# Reading a minibinder's interface with a nitroreductase

The starting design is an 80-residue minibinder that lays its first two helices against a putative NAD(P)H nitroreductase from Pseudomonadota. Every structure and binding outcome here comes from prediction, not measurement.

Target: MTQAVLDLLMRRRSVLAKDLAEPGPNAEQLQTILAAGLRVPDHGRVEPWRIQVLHKAAQASLAKVCRDVFERENAAASSALIEAEHERMQRSPVLLIVSSHPDPQRFEKVPEIEQLLSAGALCQNMLIAAQALGFGAQWVTGWPAYHPEIRTALGHSADTEIVGFVHIGTPPEPPRERPRPDPEVIISEWEGAGGAD

Starting design: MTIRDVLNNARLTAKWADTEDDLAELMSILLEDLREAYPKSKDKKEKAEVIREMAKILKRYEKYEKGRELLKRLEKIAKQ

Computed backbone of the complex, before any changes:
Amino acid sequence: MTQAVLDLLMRRRSVLAKDLAEPGPNAEQLQTILAAGLRVPDHGRVEPWRIQVLHKAAQASLAKVCRDVFERENAAASSALIEAEHERMQRSPVLLIVSSHPDPQRFEKVPEIEQLLSAGALCQNMLIAAQALGFGAQWVTGWPAYHPEIRTALGHSADTEIVGFVHIGTPPEPPRERPRPDPEVIISEWEGAGGAD
Amino acid sequence: MTIRDVLNNARLTAKWADTEDDLAELMSILLEDLREAYPKSKDKKEKAEVIREMAKILKRYEKYEKGRELLKRLEKIAKQ
Repeated sequence: MTQAVLDLLMRRRSVLAKDLAEPGPNAEQLQTILAAGLRVPDHGRVEPWRIQVLHKAAQASLAKVCRDVFERENAAASSALIEAEHERMQRSPVLLIVSSHPDPQRFEKVPEIEQLLSAGALCQNMLIAAQALGFGAQWVTGWPAYHPEIRTALGHSADTEIVGFVHIGTPPEPPRERPRPDPEVIISEWEGAGGAD
Repeated sequence: MTIRDVLNNARLTAKWADTEDDLAELMSILLEDLREAYPKSKDKKEKAEVIREMAKILKRYEKYEKGRELLKRLEKIAKQ
């Protein structure tokens, strides 16, 4: 394994979608990002994930749906909040939407959670690939990932889980470092069922 | 915007904002609206309620620098 891969993993940081500028990945670069996303562990080879690519016109179409739903459900919302929701899906040059279409016939051997985790791994691989190509990216969800009208607008069934909205574009200056988790809180060694006294 | 409208929108923002940076940007706008509306309100009970409820929302983010900055702005508004 090359040190370059380790350096990338240790330095990868999300870049806010609103800070991602043109250009986005060209067709060849986008194909590389998508191909990397598809190389994830997939127990039973279920292939539950789907990826939709939204360029600016499609983003604007989805943004209108989000705004219309938000305004209808939040009559007292200020114009600033409504505008923020209108911009949510159209902040970056390229938006990738990752969903999981579960296969219930496979649940006995491949539980739904494993199918969802595979789609999560897909999202993470695309973030890494985008950064390796010199792009910034952000994986977000928010309310549109959980709203049935958004799911329907994207052409999905009620059983579909939207796993993420992945924004990709040209990053600004290197992003600010964020606090990292305390390894002692997160990591432990399991000593066996009898425990150590 | 009334001070009640500001509080209602702060609650919506806290419920729906995607990231802490989005929340901070929107809350900054709402705090400016509050700064303008707060001295104009004559309802002392409502003024105290709005400050208390806004503080509860902003305290959720006090471990972040921008959250602490927003709390300081709220405190400054309350002292007007």

On binder helix 1, N9 hydrogen-bonds to the target loop at A76 and S78, while W16 rests against target F70 and W143. Binder D18, E20, D22 and E25 pair with target R88, R178, R91 and K18, respectively.

Each round mutates the working design, the best binder so far, and only improvements are kept. Residues belong to the binder unless marked as the target's.

## Helix 1 and the binder's loops

Q: In round 1, does K63E make the binder stickier to the target?

A: No, it is predicted to be about equally sticky. Neither charge at this loop position makes lasting contact with the target.

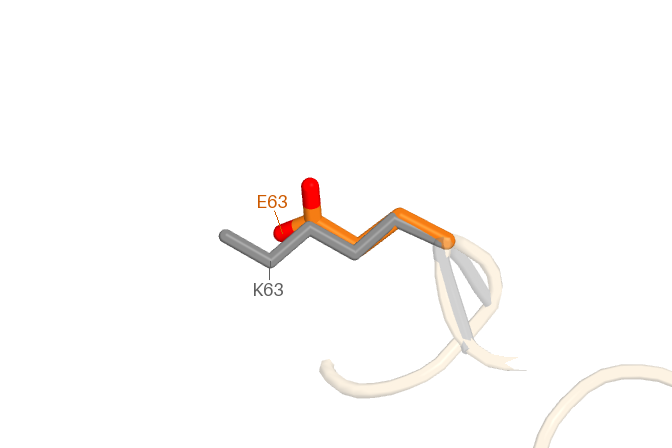
K63E, with the old binder overlaid on the new pose and no target residue within range; close-ups show old side chains gray, new ones orange and target residues blue. Throughout, dashed lines are the polar contacts of just the one model drawn; the text counts only contacts that most of the models share.

Q: In round 2, does W16I/D22Q weaken or strengthen binding?

A: Neither; predicted binding is about steady. I16 keeps tryptophan's contacts and adds target L81 and E85, while Q22 on helix 2 loses the salt bridge to target R91. The changes may offset each other.

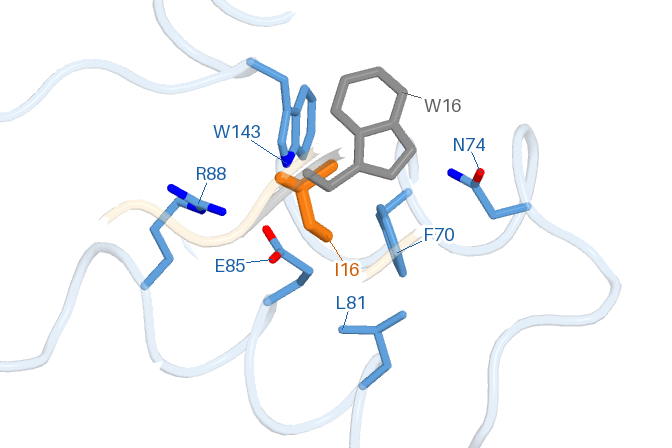
W16I among target F70, L81, E85 and W143.

Q: In round 3, does the N9D/D21L variant weaken or strengthen the association?

A: It greatly weakens the predicted association, leaving no reliable pose. N9's loop-binding amide becomes a charged group, and D21, on helix 2 beside target L16, turns hydrophobic. Either could be responsible.

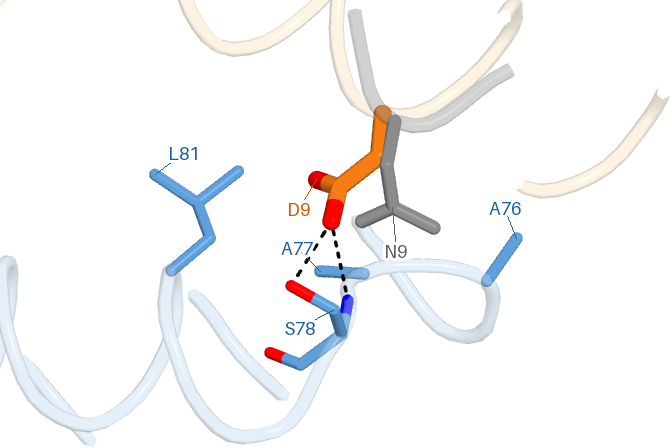
N9D beside target A76, A77, S78 and L81.

Q: In round 4, does W16L/Y64W make the binder stickier?

A: No, about equally sticky in the prediction. Leucine still meets target F70 and W143, suggesting that a smaller hydrophobe suffices here. Loop position 64 has no stable partner before or after.

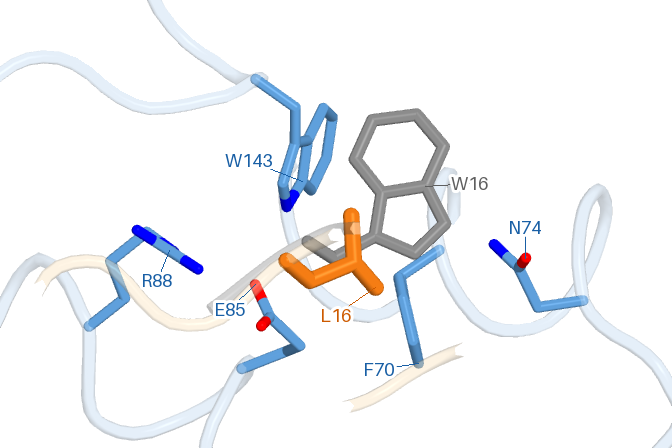
W16L near target F70, R88 and W143.

Q: In round 5, does N9Q weaken or strengthen binding?

A: It strengthens predicted binding and enters the working design. The longer amide leaves target A76 and S78 to hydrogen-bond with target N74 and lean on target L81. The binder shifts: M1 and D5 reach the target loop, L12 loses some packing, and W16 trades target F70 for Y146. The gain may reflect this whole reseating.

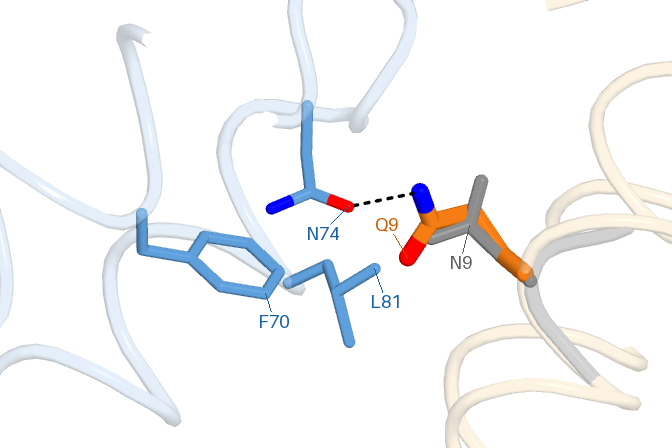
N9Q near target F70, N74 and L81, with the old binder overlaid on the new pose.

## Helix 2 and the charged surface

Q: In round 6, does the I29S/Y64F variant weaken or strengthen the association?

A: It sharply weakens the modelled association, and no trustworthy pose emerges. In the working design, I29 on helix 2 covers target A80 and L81, and Y64 touches target P179. Small, polar serine probably suits that nonpolar patch poorly, though the pair leaves the cause open.

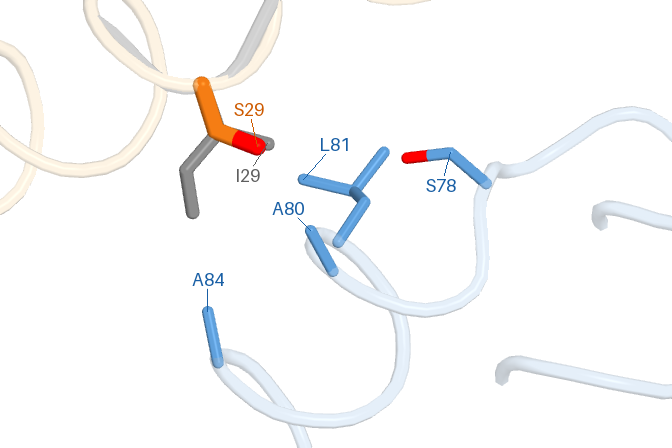
I29S overlaid on the earlier pose, near target A80 and L81.

Q: In round 7, does E20G/D33A make the binder stickier?

A: No, it is predicted to be far less sticky, with its placement uncertain. E20 only grazes target R178, but glycine may loosen helix 2. Farther along, alanine cannot make D33's hydrogen bond to target S78. Either could matter.

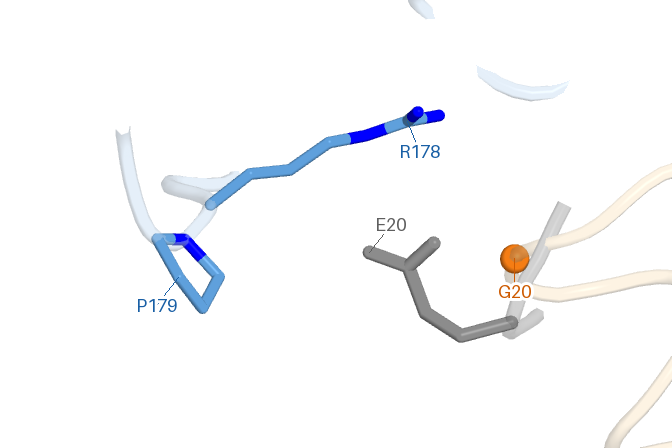
E20G overlaid on the earlier pose, near target R178 and P179.

Q: In round 8, does D22E/I29V weaken or strengthen binding?

A: It weakens predicted binding severely, with no dependable pose. Both mutations are conservative: one lengthens the acid now paired with target R88, and the other shortens the side chain over target A80 and L81. Helix 2 seems to need a precise fit.

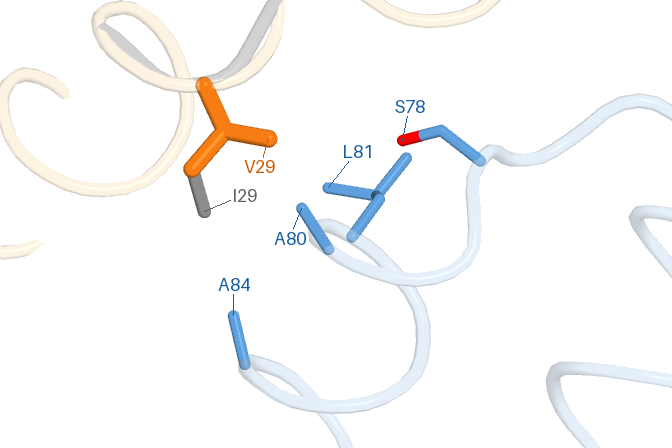
I29V overlaid on the earlier pose, near target A80, L81 and A84.

Q: In round 9, does the D21V variant weaken or strengthen the association?

A: It weakens the computed association. Valine still touches target L16 but loses aspartate's salt bridge to target R176, the likely cost. Nearby charges also rearrange, with D22 taking target R91 and E25 moving to target K18.

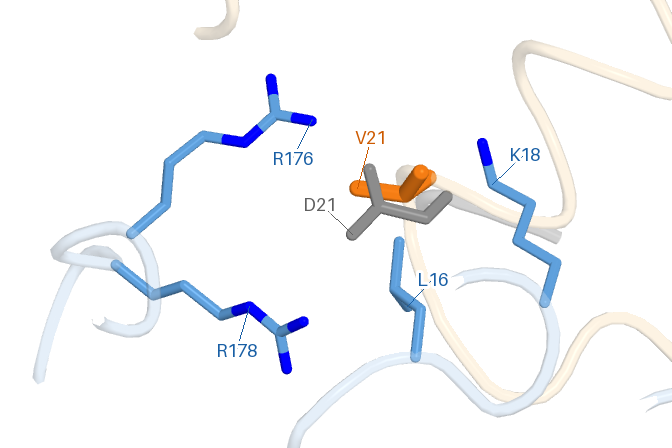
D21V among target L16, K18, R176 and R178.

Q: In round 10, does D21M/I29F make the binder stickier?

A: No, far less sticky by prediction, and without a credible pose. Methionine cannot form the salt bridge to target R176, and a rigid phenyl ring may crowd target A80 and L81. Their effects cannot be separated.

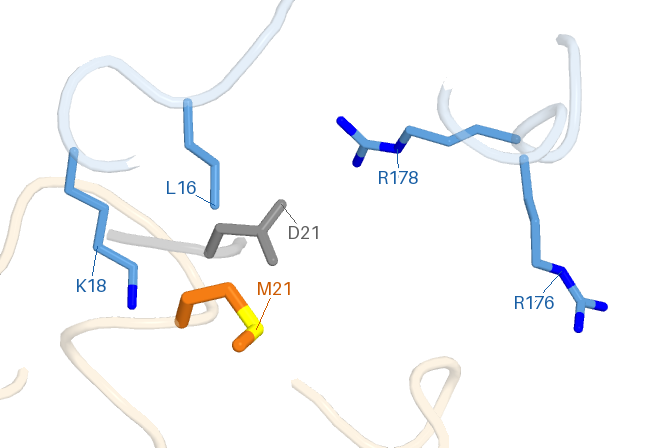
D21M near target L16, R176 and R178.

Q: In round 11, does D18N/Y64F weaken or strengthen binding?

A: Neither; modelled binding holds roughly level. In the loop before helix 2, N18 loses the salt bridge to target R88 but keeps the hydrogen bonds to target T141 and G142. F64 lets go of target P179. Both lost contacts appear dispensable, pointing to I29S as the trouble in round 6.

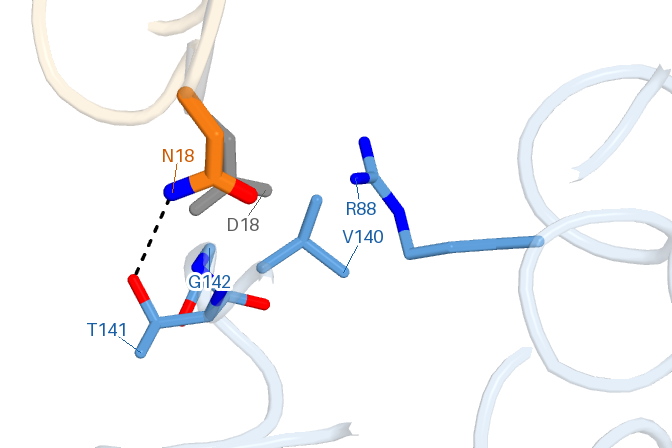
D18N beside target R88, V140, T141 and G142.

Q: In round 12, does the I29T variant weaken or strengthen the association?

A: It drastically weakens the predicted association, and alone makes the pose unreliable. Threonine branches like isoleucine but is smaller and polar, so it probably covers target A80 and L81 inadequately.

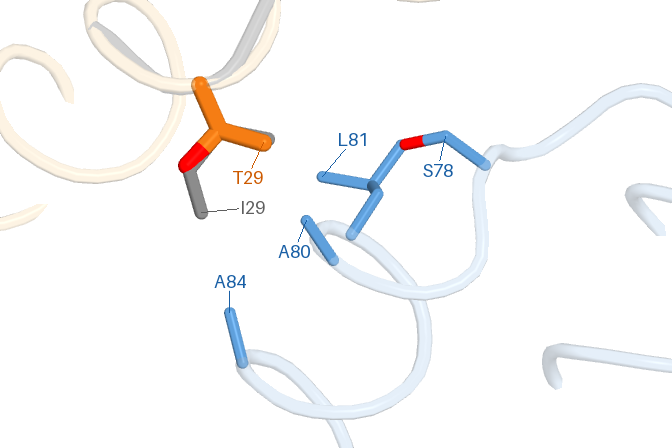
I29T overlaid on the earlier pose, near target S78, A80 and L81.

Q: In round 13, does D18F/D21E make the binder stickier?

A: No, it is predicted to be less sticky. F18 lies against target W139, V140 and T141 but gives up aspartate's hydrogen bonds and salt bridge. E21 switches from target R176 to R178. Since asparagine is tolerated at 18, the lost hydrogen bonds are a plausible cause, though E21 may contribute.

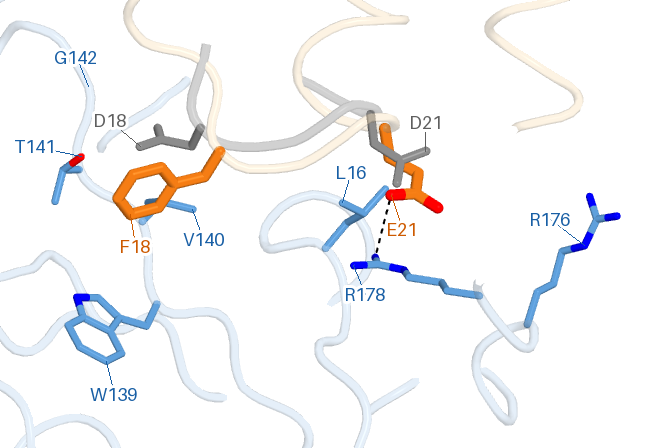
D18F/D21E near target W139, V140, T141, R176 and R178.

Q: In round 14, does K66D weaken or strengthen binding?

A: Neither; computed binding stays about the same. On helix 4, a like-charge encounter with target R176 becomes a salt bridge. The contacts do not explain why this brings no gain.

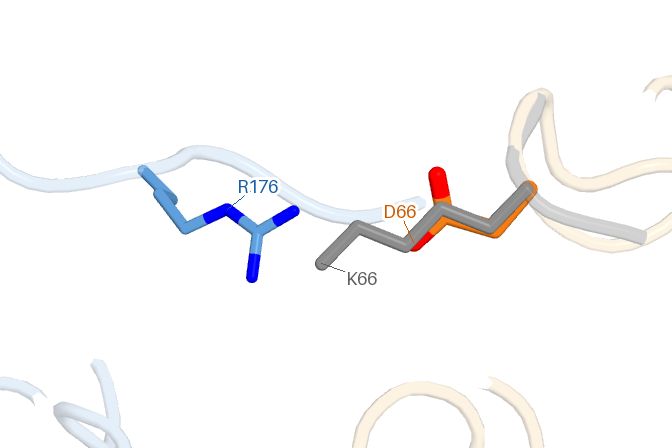
K66D beside target R176.

## Helices 1 and 2 on the nonpolar surface

Q: In round 15, does the I3V/Q9L variant weaken or strengthen the association?

A: It strengthens the predicted association, and both mutations join the working design. L9 forgoes the hydrogen bond to target N74 but nestles against target N74, L81 and now A77. Position 3, also on helix 1, has no lasting target contact, so leucine's nonpolar packing is the likelier explanation, although it is not tested alone.

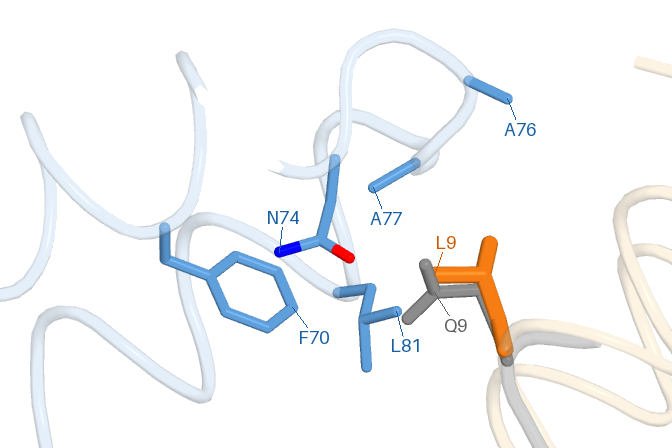
Q9L among target N74, A77 and L81.

Q: In round 16, does L12M make the binder stickier?

A: No, about equally sticky in the model. Flexible methionine on helix 1 settles against target F70 and N74, which leucine only brushes. Meanwhile D18 loses its salt bridge to target R88, and the closer packing yields no net benefit.

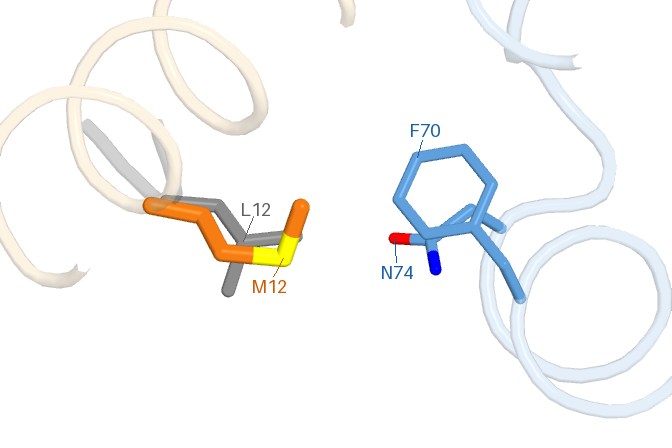
L12M beside target F70 and N74.

Q: In round 17, does W16E/S28A weaken or strengthen binding?

A: It weakens predicted binding. Tryptophan spans target G142, W143 and Y146, whereas glutamate retains only W143. Position 28 on helix 2 has no stable partner either way. A charge probably suits this aromatic patch less well than the hydrophobes tolerated in the starting pose.

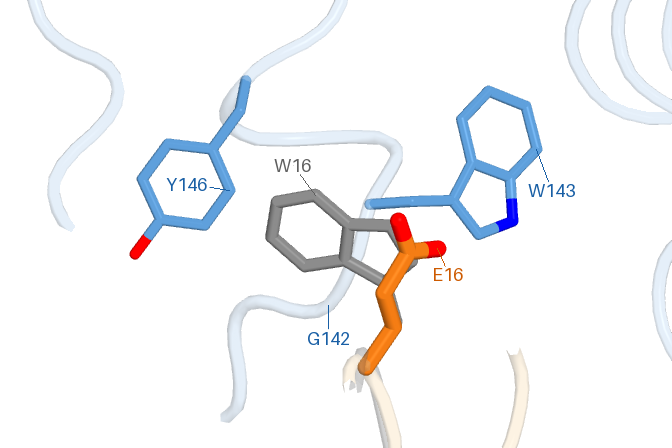
W16E against target G142, W143 and Y146.

Q: In round 18, does the M1P/L26Y variant weaken or strengthen the association?

A: It strengthens the computed association, and both mutations are kept. Where L26 on helix 2 merely skims the surface, tyrosine lies against target A84 and R88 and hydrogen-bonds to target R88 and R91. D18 and D22 release their salt bridges to target R88. Position 1, at the chain's tip, stays marginal, so tyrosine is the probable, though unisolated, contributor.

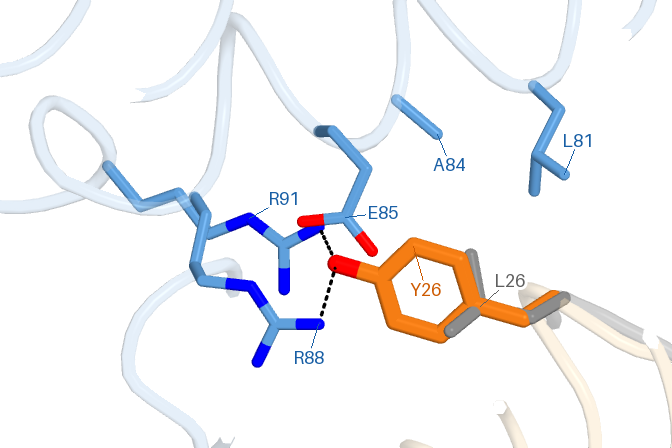
L26Y among target A84, R88 and R91.

## The whole interface

The best design carries M1P/I3V/N9L/L26Y. It is predicted to bind far better than the start, with a confidently modelled interface.

Final design: PTVRDVLNLARLTAKWADTEDDLAEYMSILLEDLREAYPKSKDKKEKAEVIREMAKILKRYEKYEKGRELLKRLEKIAKQ

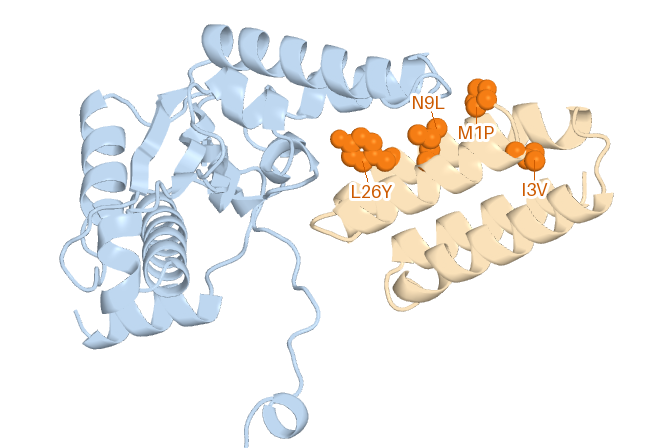
The final complex, with the target pale blue, the binder pale orange and side chains changed from the start as orange spheres.

The predictions favor nonpolar cover around target A77, A80 and L81, supplied by leucine at 9 and isoleucine at 29. They also favor a sizeable hydrophobe at 16 against target W143, and apparently tyrosine at 26 to reach target R88 and R91. Around these, they favor aspartate or asparagine at 18 for hydrogen bonds to target T141, and aspartate at 21 near target R176 and R178.

The same predictions argue against replacing I29, putting a hydrophobe at 21 or placing an acid at 16. Removing E20 and D33 together is also costly. An added salt bridge at 66 offers no predicted gain, so charge pairs on this target are best judged individually.